# Replacements in a minibinder against a DUF3768 protein

The target was a DUF3768 domain-containing protein from Alphaproteobacteria, possibly a single domain of it. Its binding site comprised a β-strand, the flanking loops and an adjacent helical surface.

Target sequence: MSGRDENTRACNIQAENRAAQIAALNDAFRAGASSGTFAITQGVIALGRGAVVQIMERVQSFTAFYTDNDPYGERDFGAFEWLGQLIYWKIDYYDRQMWQGSPDPADPAVTTRVLTIMLASEY

Starting minibinder, 67 residues: MPKLRFEDEDDPKAFEENGVYTLEELAELFDELLSRVNSIILTFGGKKYLVEKDDDGDIVVRRLKIR

Here is the predicted structure of the unmutated complex.
């Protein structure tokens, strides 16, 4: 077993562990177990109060992650149909001041998460 | 019923004119959403708004100057 093969295997394990850490933070945030901000687009708001509440509930309970829609395992994006409307949601990682991207999305002390709910046409 | 307040006095009219909602309906929506999350960002009329509860439990809408 060469040192190069060991370095490649170690890098793969580190990448998988980091993605799992990010996914756990994303799950907790999306489900409402940690504090945070949801962003809702004008198109979603325009669907009506009942629609917004149901869509929010679907986002918070979303579990339909598969390899083809979550290839990096971060669980930071999803899509579902609501009464014929295709709804997307995604989590973006910002620094604490929200000036730019987070320096380390696996570290909540330096990250602000924003979950955006939008129509597919607004993506 | 929590009160809905806007930091910019012109914003209530923009929401009513463009919206599906009366201001009373907006207050009910925001109260329900804020029972699930700490804050909401809305995009509306090309602008972004931060919606949060204050210390008294009132719902405050602030326009964000960042797009």
């Amino acid at each position: 077993m060469s040192g190069r093969d060991e370095n490649t295997r170690a890098c793969n394990i580190q990448a998988e562990n980091r993605a799992a850490q990010i996914a756990a933070l994303n799950d907790a945030f999306r489900a409402g177990a940690s504090s945070g901000t949801f962003a809702i687009t004008q198109g979603v708001i325009a669907l009506g109060r009942g629609a917004v509440v149901q869509i929010m509930e679907r986002v918070q309970s979303f579990t339909a992650f598969y390899t083809d829609n979550d290839p990096y395992g971060e669980r930071d994006f999803g899509a579902f149909e609501w009464l014929g409307q295709l709804i997307y949601w995604k989590i973006d990682y910002y620094d604490r001041q929200m000036w730019q991207g987070s320096p380390d999305p696996a570290d909540p002390a330096v990250t602000t998460r924003v979950l955006t709910i939008m129509l597919a046409s607004e993506y | 019923m929590p009160k809905l307040r806007f930091e910019d006095e012109d914003d209530p009219k923009a929401f009513e004119e463009n919206g599906v909602y009366t201001l009373e309906e907006l207050a009910e929506l925001f109260d329900e959403l804020l029972s699930r999350v700490n804050s909401i960002i809305l995009t509306f009329g090309g602008k972004k708004y931060l919606v949060e509860k204050d210390d008294d439990g009132d719902i405050v809408v602030r326009r964000l100057k960042i797009r």

All structures and binding outcomes here were predicted by modeling the interface, not measured.

Initially, the binder's second strand paired with the target's strand, through backbone hydrogen bonds from binder Ser39, Ile41 and Thr43 to target Phe38, Ile40 and Gln42. The binder's second helix faced target Arg49 through Glu57. Each mutant was made from and compared with the best design so far, called the reference. Replacements always refer to the binder.

## Ile40→Val/Phe44→Leu

Ile40→Val/Phe44→Leu was predicted to be tolerated, leaving the starting design as the reference. Within the pairing strand, valine still rested against target Ile40, while leucine only grazed target Gln42, which phenylalanine had contacted. Neither larger side chain seemed essential here.

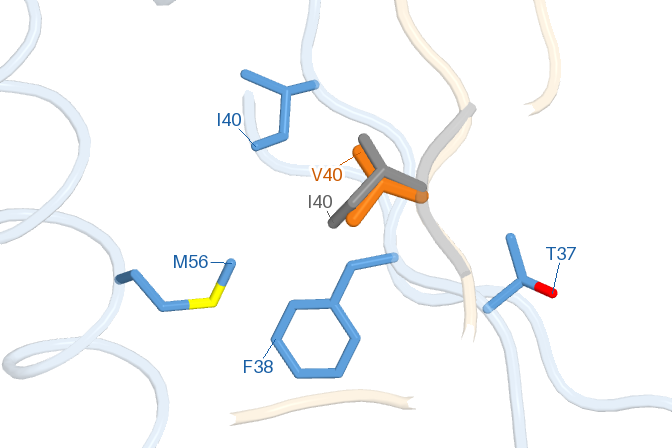
Ile40→Val, with the old side chain gray, the new one orange, and target Thr37, Phe38, Ile40 and Met56 blue. In every panel, a dashed line is a polar contact in that particular model; the text counts only contacts that most of the models share.

## Leu29→Val/Arg36→Ala

Leu29→Val/Arg36→Ala, both in the second helix, was predicted to impair binding. The shorter valine kept target Arg49 but lost Val52, and alanine gave up the salt bridge to target Glu57. Binder Glu32 also lost its bridge to target Arg49. Any of these losses could have contributed.

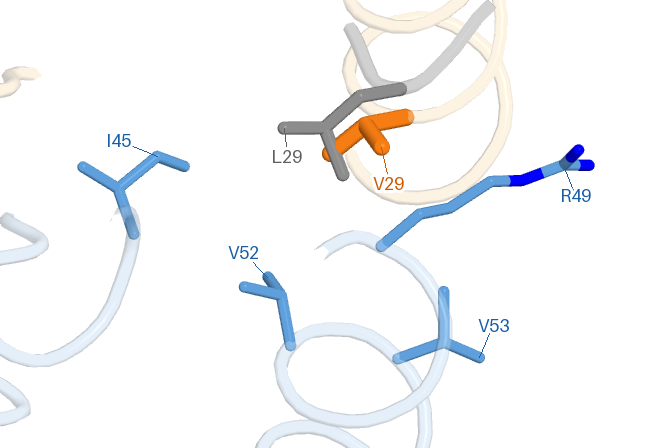
Leu29→Val beside target Ile45, Arg49, Val52 and Val53.

## Val20→Thr/Thr43→Ser

Predicted binding was essentially unchanged by Val20→Thr/Thr43→Ser, which was not kept. Loop position 20 loosened its contact with target Ala46. Serine preserved the strand's hydrogen bonds to target Ile40 and Gln42, which involved only backbone atoms.

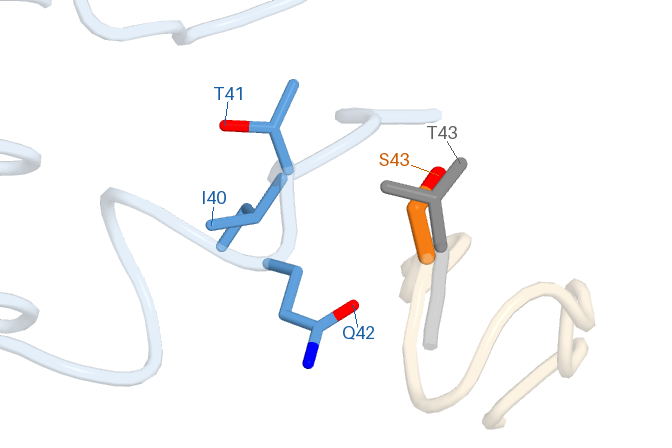
Thr43→Ser opposite target Ile40, Thr41 and Gln42.

## Leu33→Phe/Arg36→Lys

The Leu33→Phe/Arg36→Lys mutant was a poorer predicted binder. Phenylalanine added target Ile40 to leucine's contacts with Val52 and Met56, while lysine traded the salt bridge with target Glu57 for a hydrogen bond to Gln60. Binder Glu32 now lay near the like-charged Glu57, and the strand lost contacts with target Gln42 and Ile45, suggesting both repulsion and a disturbed fit.

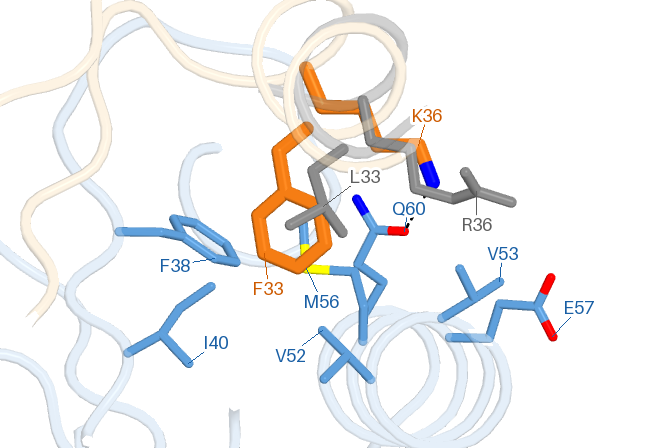
Leu33→Phe/Arg36→Lys with target Ile40, Val52, Met56, Glu57 and Gln60.

## Asn38→Asp/Gly45→Asp

Asn38→Asp/Gly45→Asp, in the loops flanking the strand, was predicted to be advantageous and became the reference. Asp38 retained contact with target Ser35 and added hydrogen bonds to the backbone of target Gly36. Asp45 kept glycine's backbone bond to target Gln42. Extended pairing at position 38 was a plausible cause, although neither replacement was tested alone.

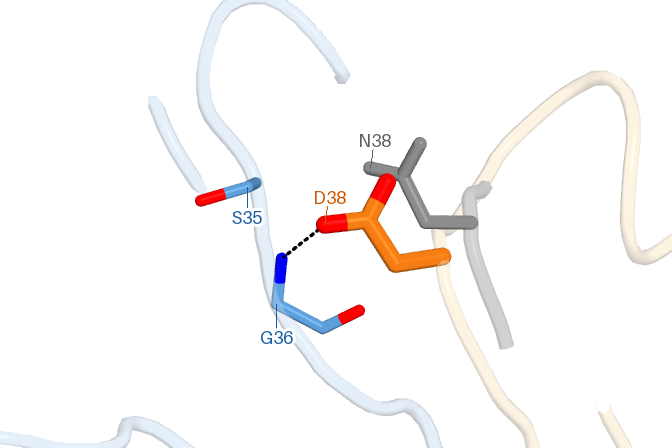
Asn38→Asp next to target Ser35 and Gly36.

## Arg36→Leu/Val37→Ala

Arg36→Leu/Val37→Ala was predicted to improve binding greatly and was carried forward. At the end of the helix, arginine had touched target Met56 and bridged to Glu57; leucine instead lay against target Gly32 and Phe38. Alanine kept valine's contact with Phe38. Together they may have fitted this aromatic patch well enough to outweigh the salt bridge, since burying nonpolar surface can be worth more than pairing exposed charges.

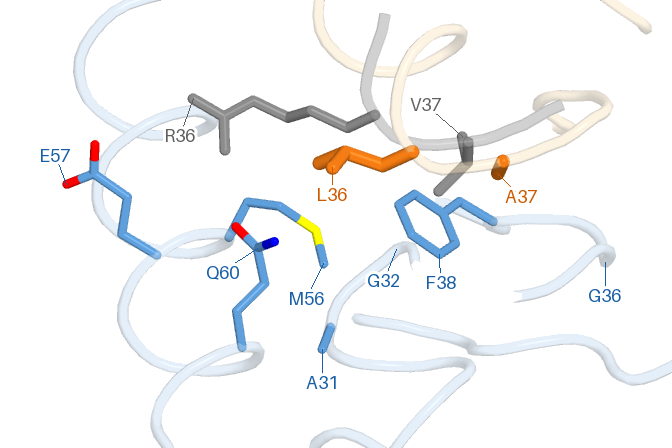
Arg36→Leu/Val37→Ala with target Gly32, Phe38, Met56 and Glu57.

## Tyr21→Glu/Ala37→Pro

Tyr21→Glu/Ala37→Pro was predicted to be severely damaging. The loop tyrosine had covered target Ile45, Gly48 and Arg49 and hydrogen-bonded to the Ile45 backbone; glutamate found no lasting partner. Proline still touched target Phe38, but neighboring binder Leu36 lost both its contacts. The harm could therefore have arisen at either end of the site.

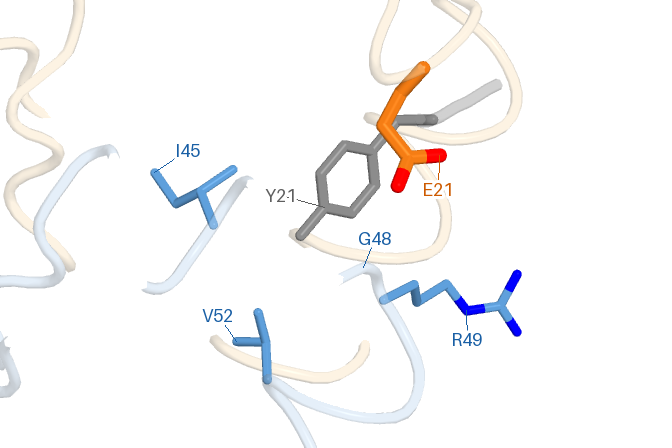
Tyr21→Glu near target Ile45, Gly48, Arg49 and Val52.

## Leu42→Val/Thr43→Gly

The strand replacements Leu42→Val/Thr43→Gly were predicted to be tolerated, and the reference stood. Valine, like leucine in this reference, only brushed the target. Glycine lost threonine's packing against target Gln42 but kept the backbone bond to target Ile40, suggesting that the side chain was dispensable.

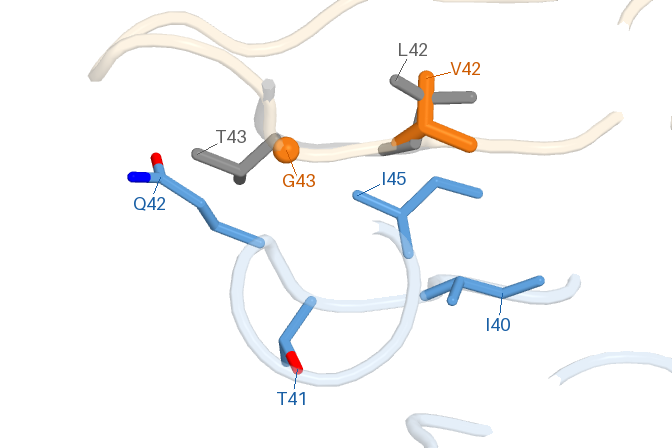
Leu42→Val/Thr43→Gly alongside target Ile40, Thr41, Gln42 and Ile45.

## Glu17→Asn/Leu26→Phe/Thr43→Gly

Glu17→Asn/Leu26→Phe/Thr43→Gly gave a better predicted binder, which became the reference. Loop position 17 had no persistent target contact before or after. In the helix, Phe26 just reached target Ile45, which leucine had not. Gly43 made backbone bonds to target Gln42 as well as Ile40, and binder Tyr21 gained bonds to the backbone of target Gly48 and Arg49. These bonds may have helped, but no single replacement could be credited.

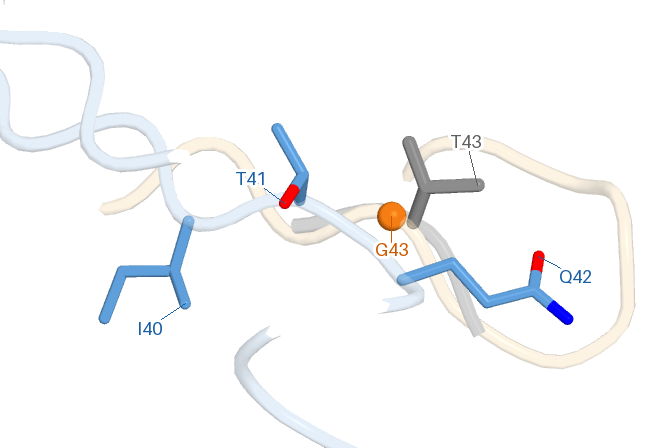
Thr43→Gly across from target Ile40, Thr41 and Gln42.

## Val20→Ala/Ile40→Val

Val20→Ala/Ile40→Val was predicted to impair binding sharply. Both positions had only glancing contacts, which narrowed to target Ala46 for alanine and target Phe38 for valine. Such small changes did not explain the large effect. Valine at position 40 had been tolerated earlier, with a different partner replacement and reference.

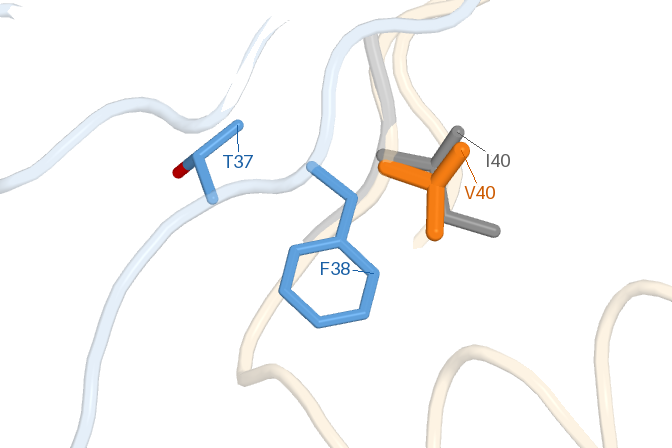
Ile40→Val beside target Thr37 and Phe38.

## Val20→Ala/Asp58→Glu

A poorer predicted binder resulted from Val20→Ala/Asp58→Glu. Alanine lost valine's light touch on target Ala46 and Gly48, and binder Leu33 slipped off target Ile40. Position 58, in the fourth strand, engaged the target in neither form, which cast suspicion on the alanine without proving it responsible.

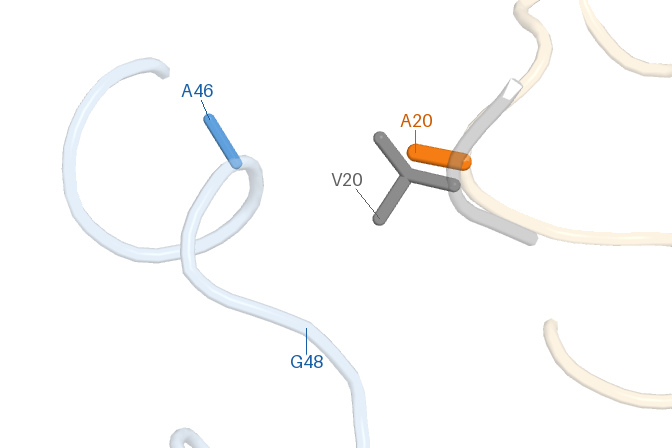
Val20→Ala near target Ala46 and Gly48.

## Val20→Ala/Leu42→Val

Val20→Ala/Leu42→Val was predicted to be damaging. Alanine grazed target Ala46 and valine retained target Ile45, but binder Gly43 and Gly46 lost their backbone bonds to the target. All three Ala20 mutants had fared worse, whereas threonine had been tolerated, hinting that a β-branched side chain supported this loop.

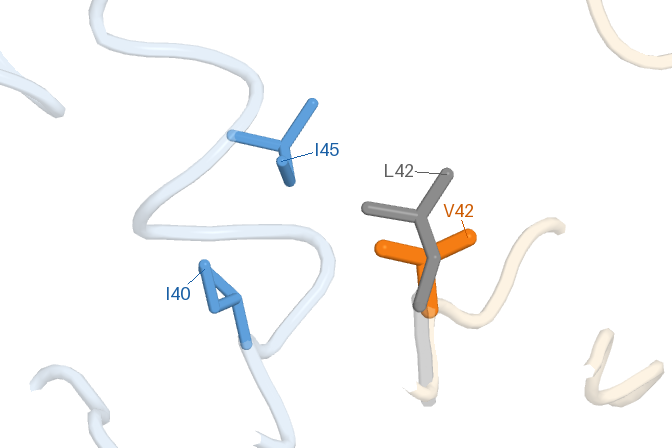
Leu42→Val with target Ile40 and Ile45.

## Phe26→Tyr/Glu32→Ile

The helix mutant Phe26→Tyr/Glu32→Ile was a much poorer predicted binder. Tyrosine skimmed target Ile45 as phenylalanine had. Uncharged isoleucine could not replace glutamate's salt bridge to target Arg49 and scarcely reached Val53. Backbone bonds from binder Gly43 and Gly46 also disappeared, so the cost may have been both electrostatic and structural.

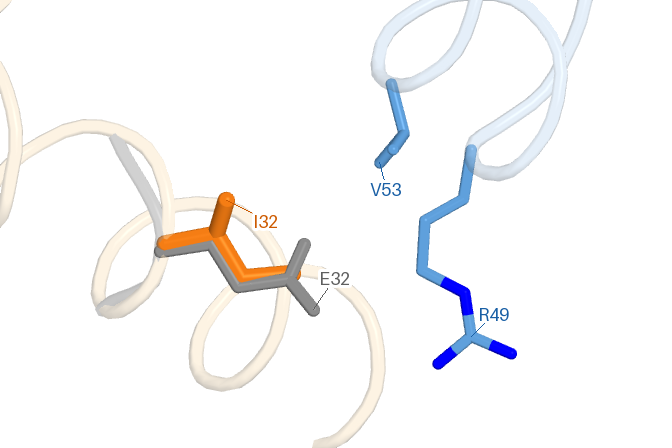
Glu32→Ile facing target Arg49 and Val53.

## Phe26→Leu/Ile41→Leu

Phe26→Leu/Ile41→Leu was predicted to impair binding. Restoring Leu26 removed the faint contact with target Ile45. Leu41 kept isoleucine's backbone bonds and its packing against target Thr37 and Ala39, although binder Gly43 lost its bond to target Gln42. Either the missing ring or leucine's weaker preference for strands could have mattered.

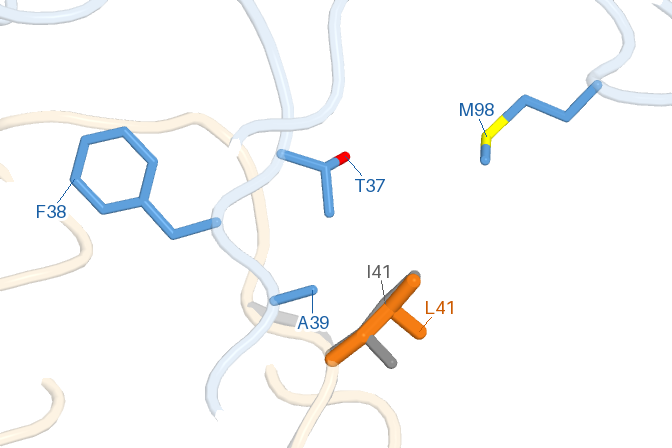
Ile41→Leu among target Thr37, Phe38, Ala39 and Met98.

## Leu42→Tyr/Phe44→Ala

In the strand, Leu42→Tyr/Phe44→Ala was predicted to be highly damaging. Tyrosine kept target Ile45, and both new residues packed against target Gln42. Farther away, however, binder Leu33 moved from target Ile40 to Val52, and binder Leu36 left target Gly32 and Phe38 for Met56. Redistributing bulk along the strand may have unseated the helix.

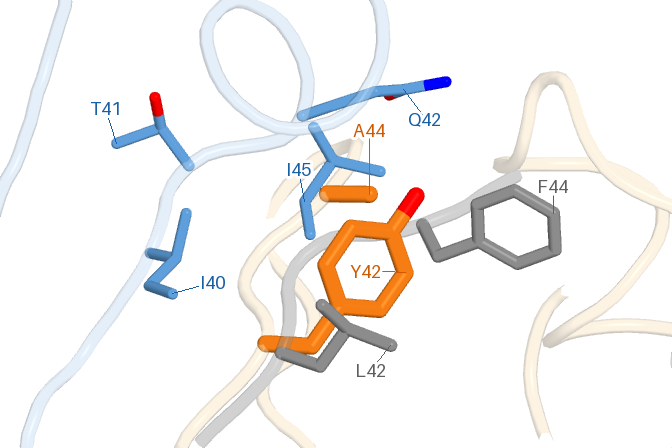
Leu42→Tyr/Phe44→Ala with target Ile40, Thr41, Gln42 and Ile45.

## Leu29→Ile/Ser39→Thr

Leu29→Ile/Ser39→Thr produced a far poorer predicted binder. Isoleucine kept target Arg49 but lost Val52, as valine had, suggesting that β-branching suited this helix position badly. Threonine gained a backbone bond to target Gly36 but exchanged serine's hydrogen bond to target Thr37 for packing. Binder Asp38 and Gly46 each lost a hydrogen bond too.

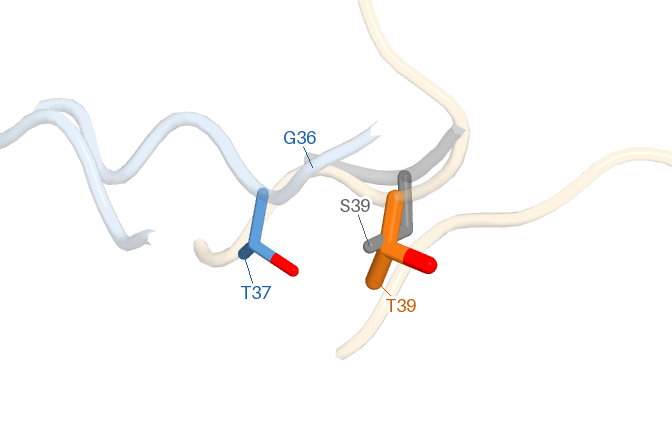
Ser39→Thr next to target Gly36 and Thr37.

## Glu28→Val/Ile40→Leu/Gly43→Phe

Glu28→Val/Ile40→Leu/Gly43→Phe was predicted to be damaging. In the helix, valine touched target Arg49 but could not form glutamate's salt bridge. Position 40 remained marginal, while Phe43 kept the backbone bonds and added packing against target Thr41 and Gln42. That extra surface apparently failed to offset the lost charge pair or binder Leu33's departure from target Ile40.

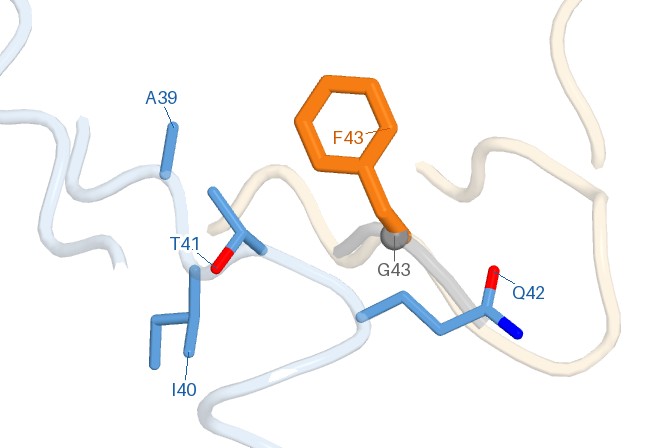
Gly43→Phe beside target Ala39, Ile40, Thr41 and Gln42.

## Leu36→Arg/Asp38→Gly

Leu36→Arg/Asp38→Gly was predicted to impair binding greatly. Arginine recovered the salt bridge to target Glu57 and touched Met56 and Gln60, but abandoned Gly32 and Phe38. Glycine kept backbone pairing with target Gly36 while losing aspartate's additional bond there and its contact with target Ser35. The result fitted the earlier gains involving these positions, without separating their contributions.

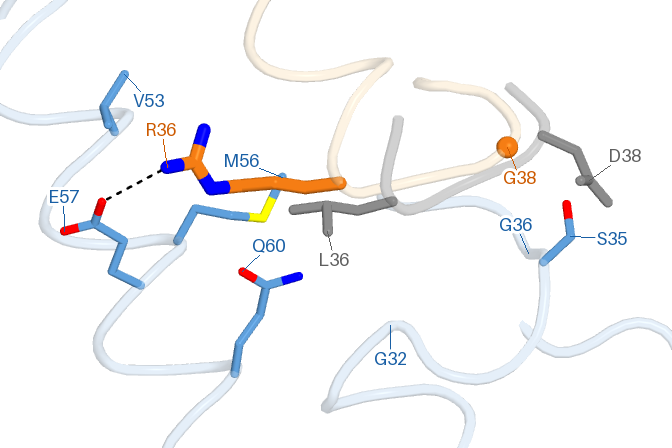
Leu36→Arg/Asp38→Gly with target Gly32, Ser35, Gly36, Met56, Glu57 and Gln60.

## The resulting design and the target's preferences

The best design was the Glu17→Asn/Leu26→Phe/Thr43→Gly mutant, which also carried Asn38→Asp/Gly45→Asp and Arg36→Leu/Val37→Ala. It was a far better predicted binder than the start, with a confidently modeled interface.

Final sequence: MPKLRFEDEDDPKAFENNGVYTLEEFAELFDELLSLADSIILGFDGKKYLVEKDDDGDIVVRRLKIR

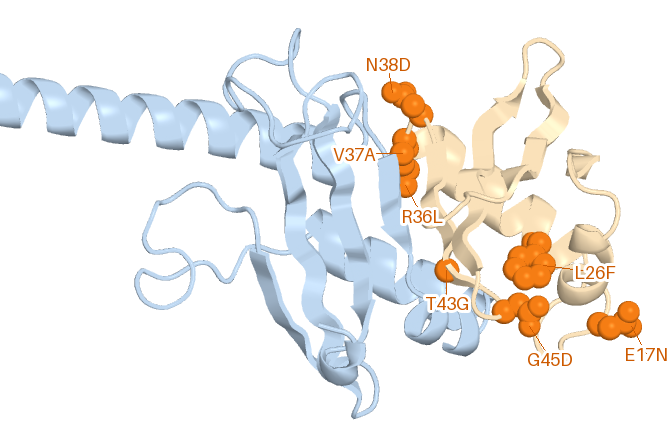
The whole final complex, with the target pale blue, the binder pale orange and side chains differing from the start as orange spheres.

The predictions favored a binder that paired its backbone along target Gly36 to Gln42. Small hydrogen-bonding side chains, binder Asp38 and Ser39, suited the beginning of this stretch, followed by aliphatic Ile41 and Leu42. Binder position 43 contributed mainly backbone, and threonine, serine and glycine all appeared acceptable.

Beside the strand, the predictions favored leucines at binder positions 29, 33 and 36, covering target Val52, Met56, Ile40 and Phe38, with a small Ala37 alongside. Acidic binder Glu28 and Glu32 paired with target Arg49. Binder Tyr21 supplied both an aromatic surface and hydrogen bonds around target Ile45, Gly48 and Arg49.

Because replacements were tested in groups, individual preferences remained inferences. With that caution, the predictions argued against removing the tyrosine or either helix glutamate, shrinking binder position 20 to alanine, β-branching at 29, aromatic bulk at 33 or 42, and pursuing target Glu57 from position 36 at the expense of packing against target Phe38.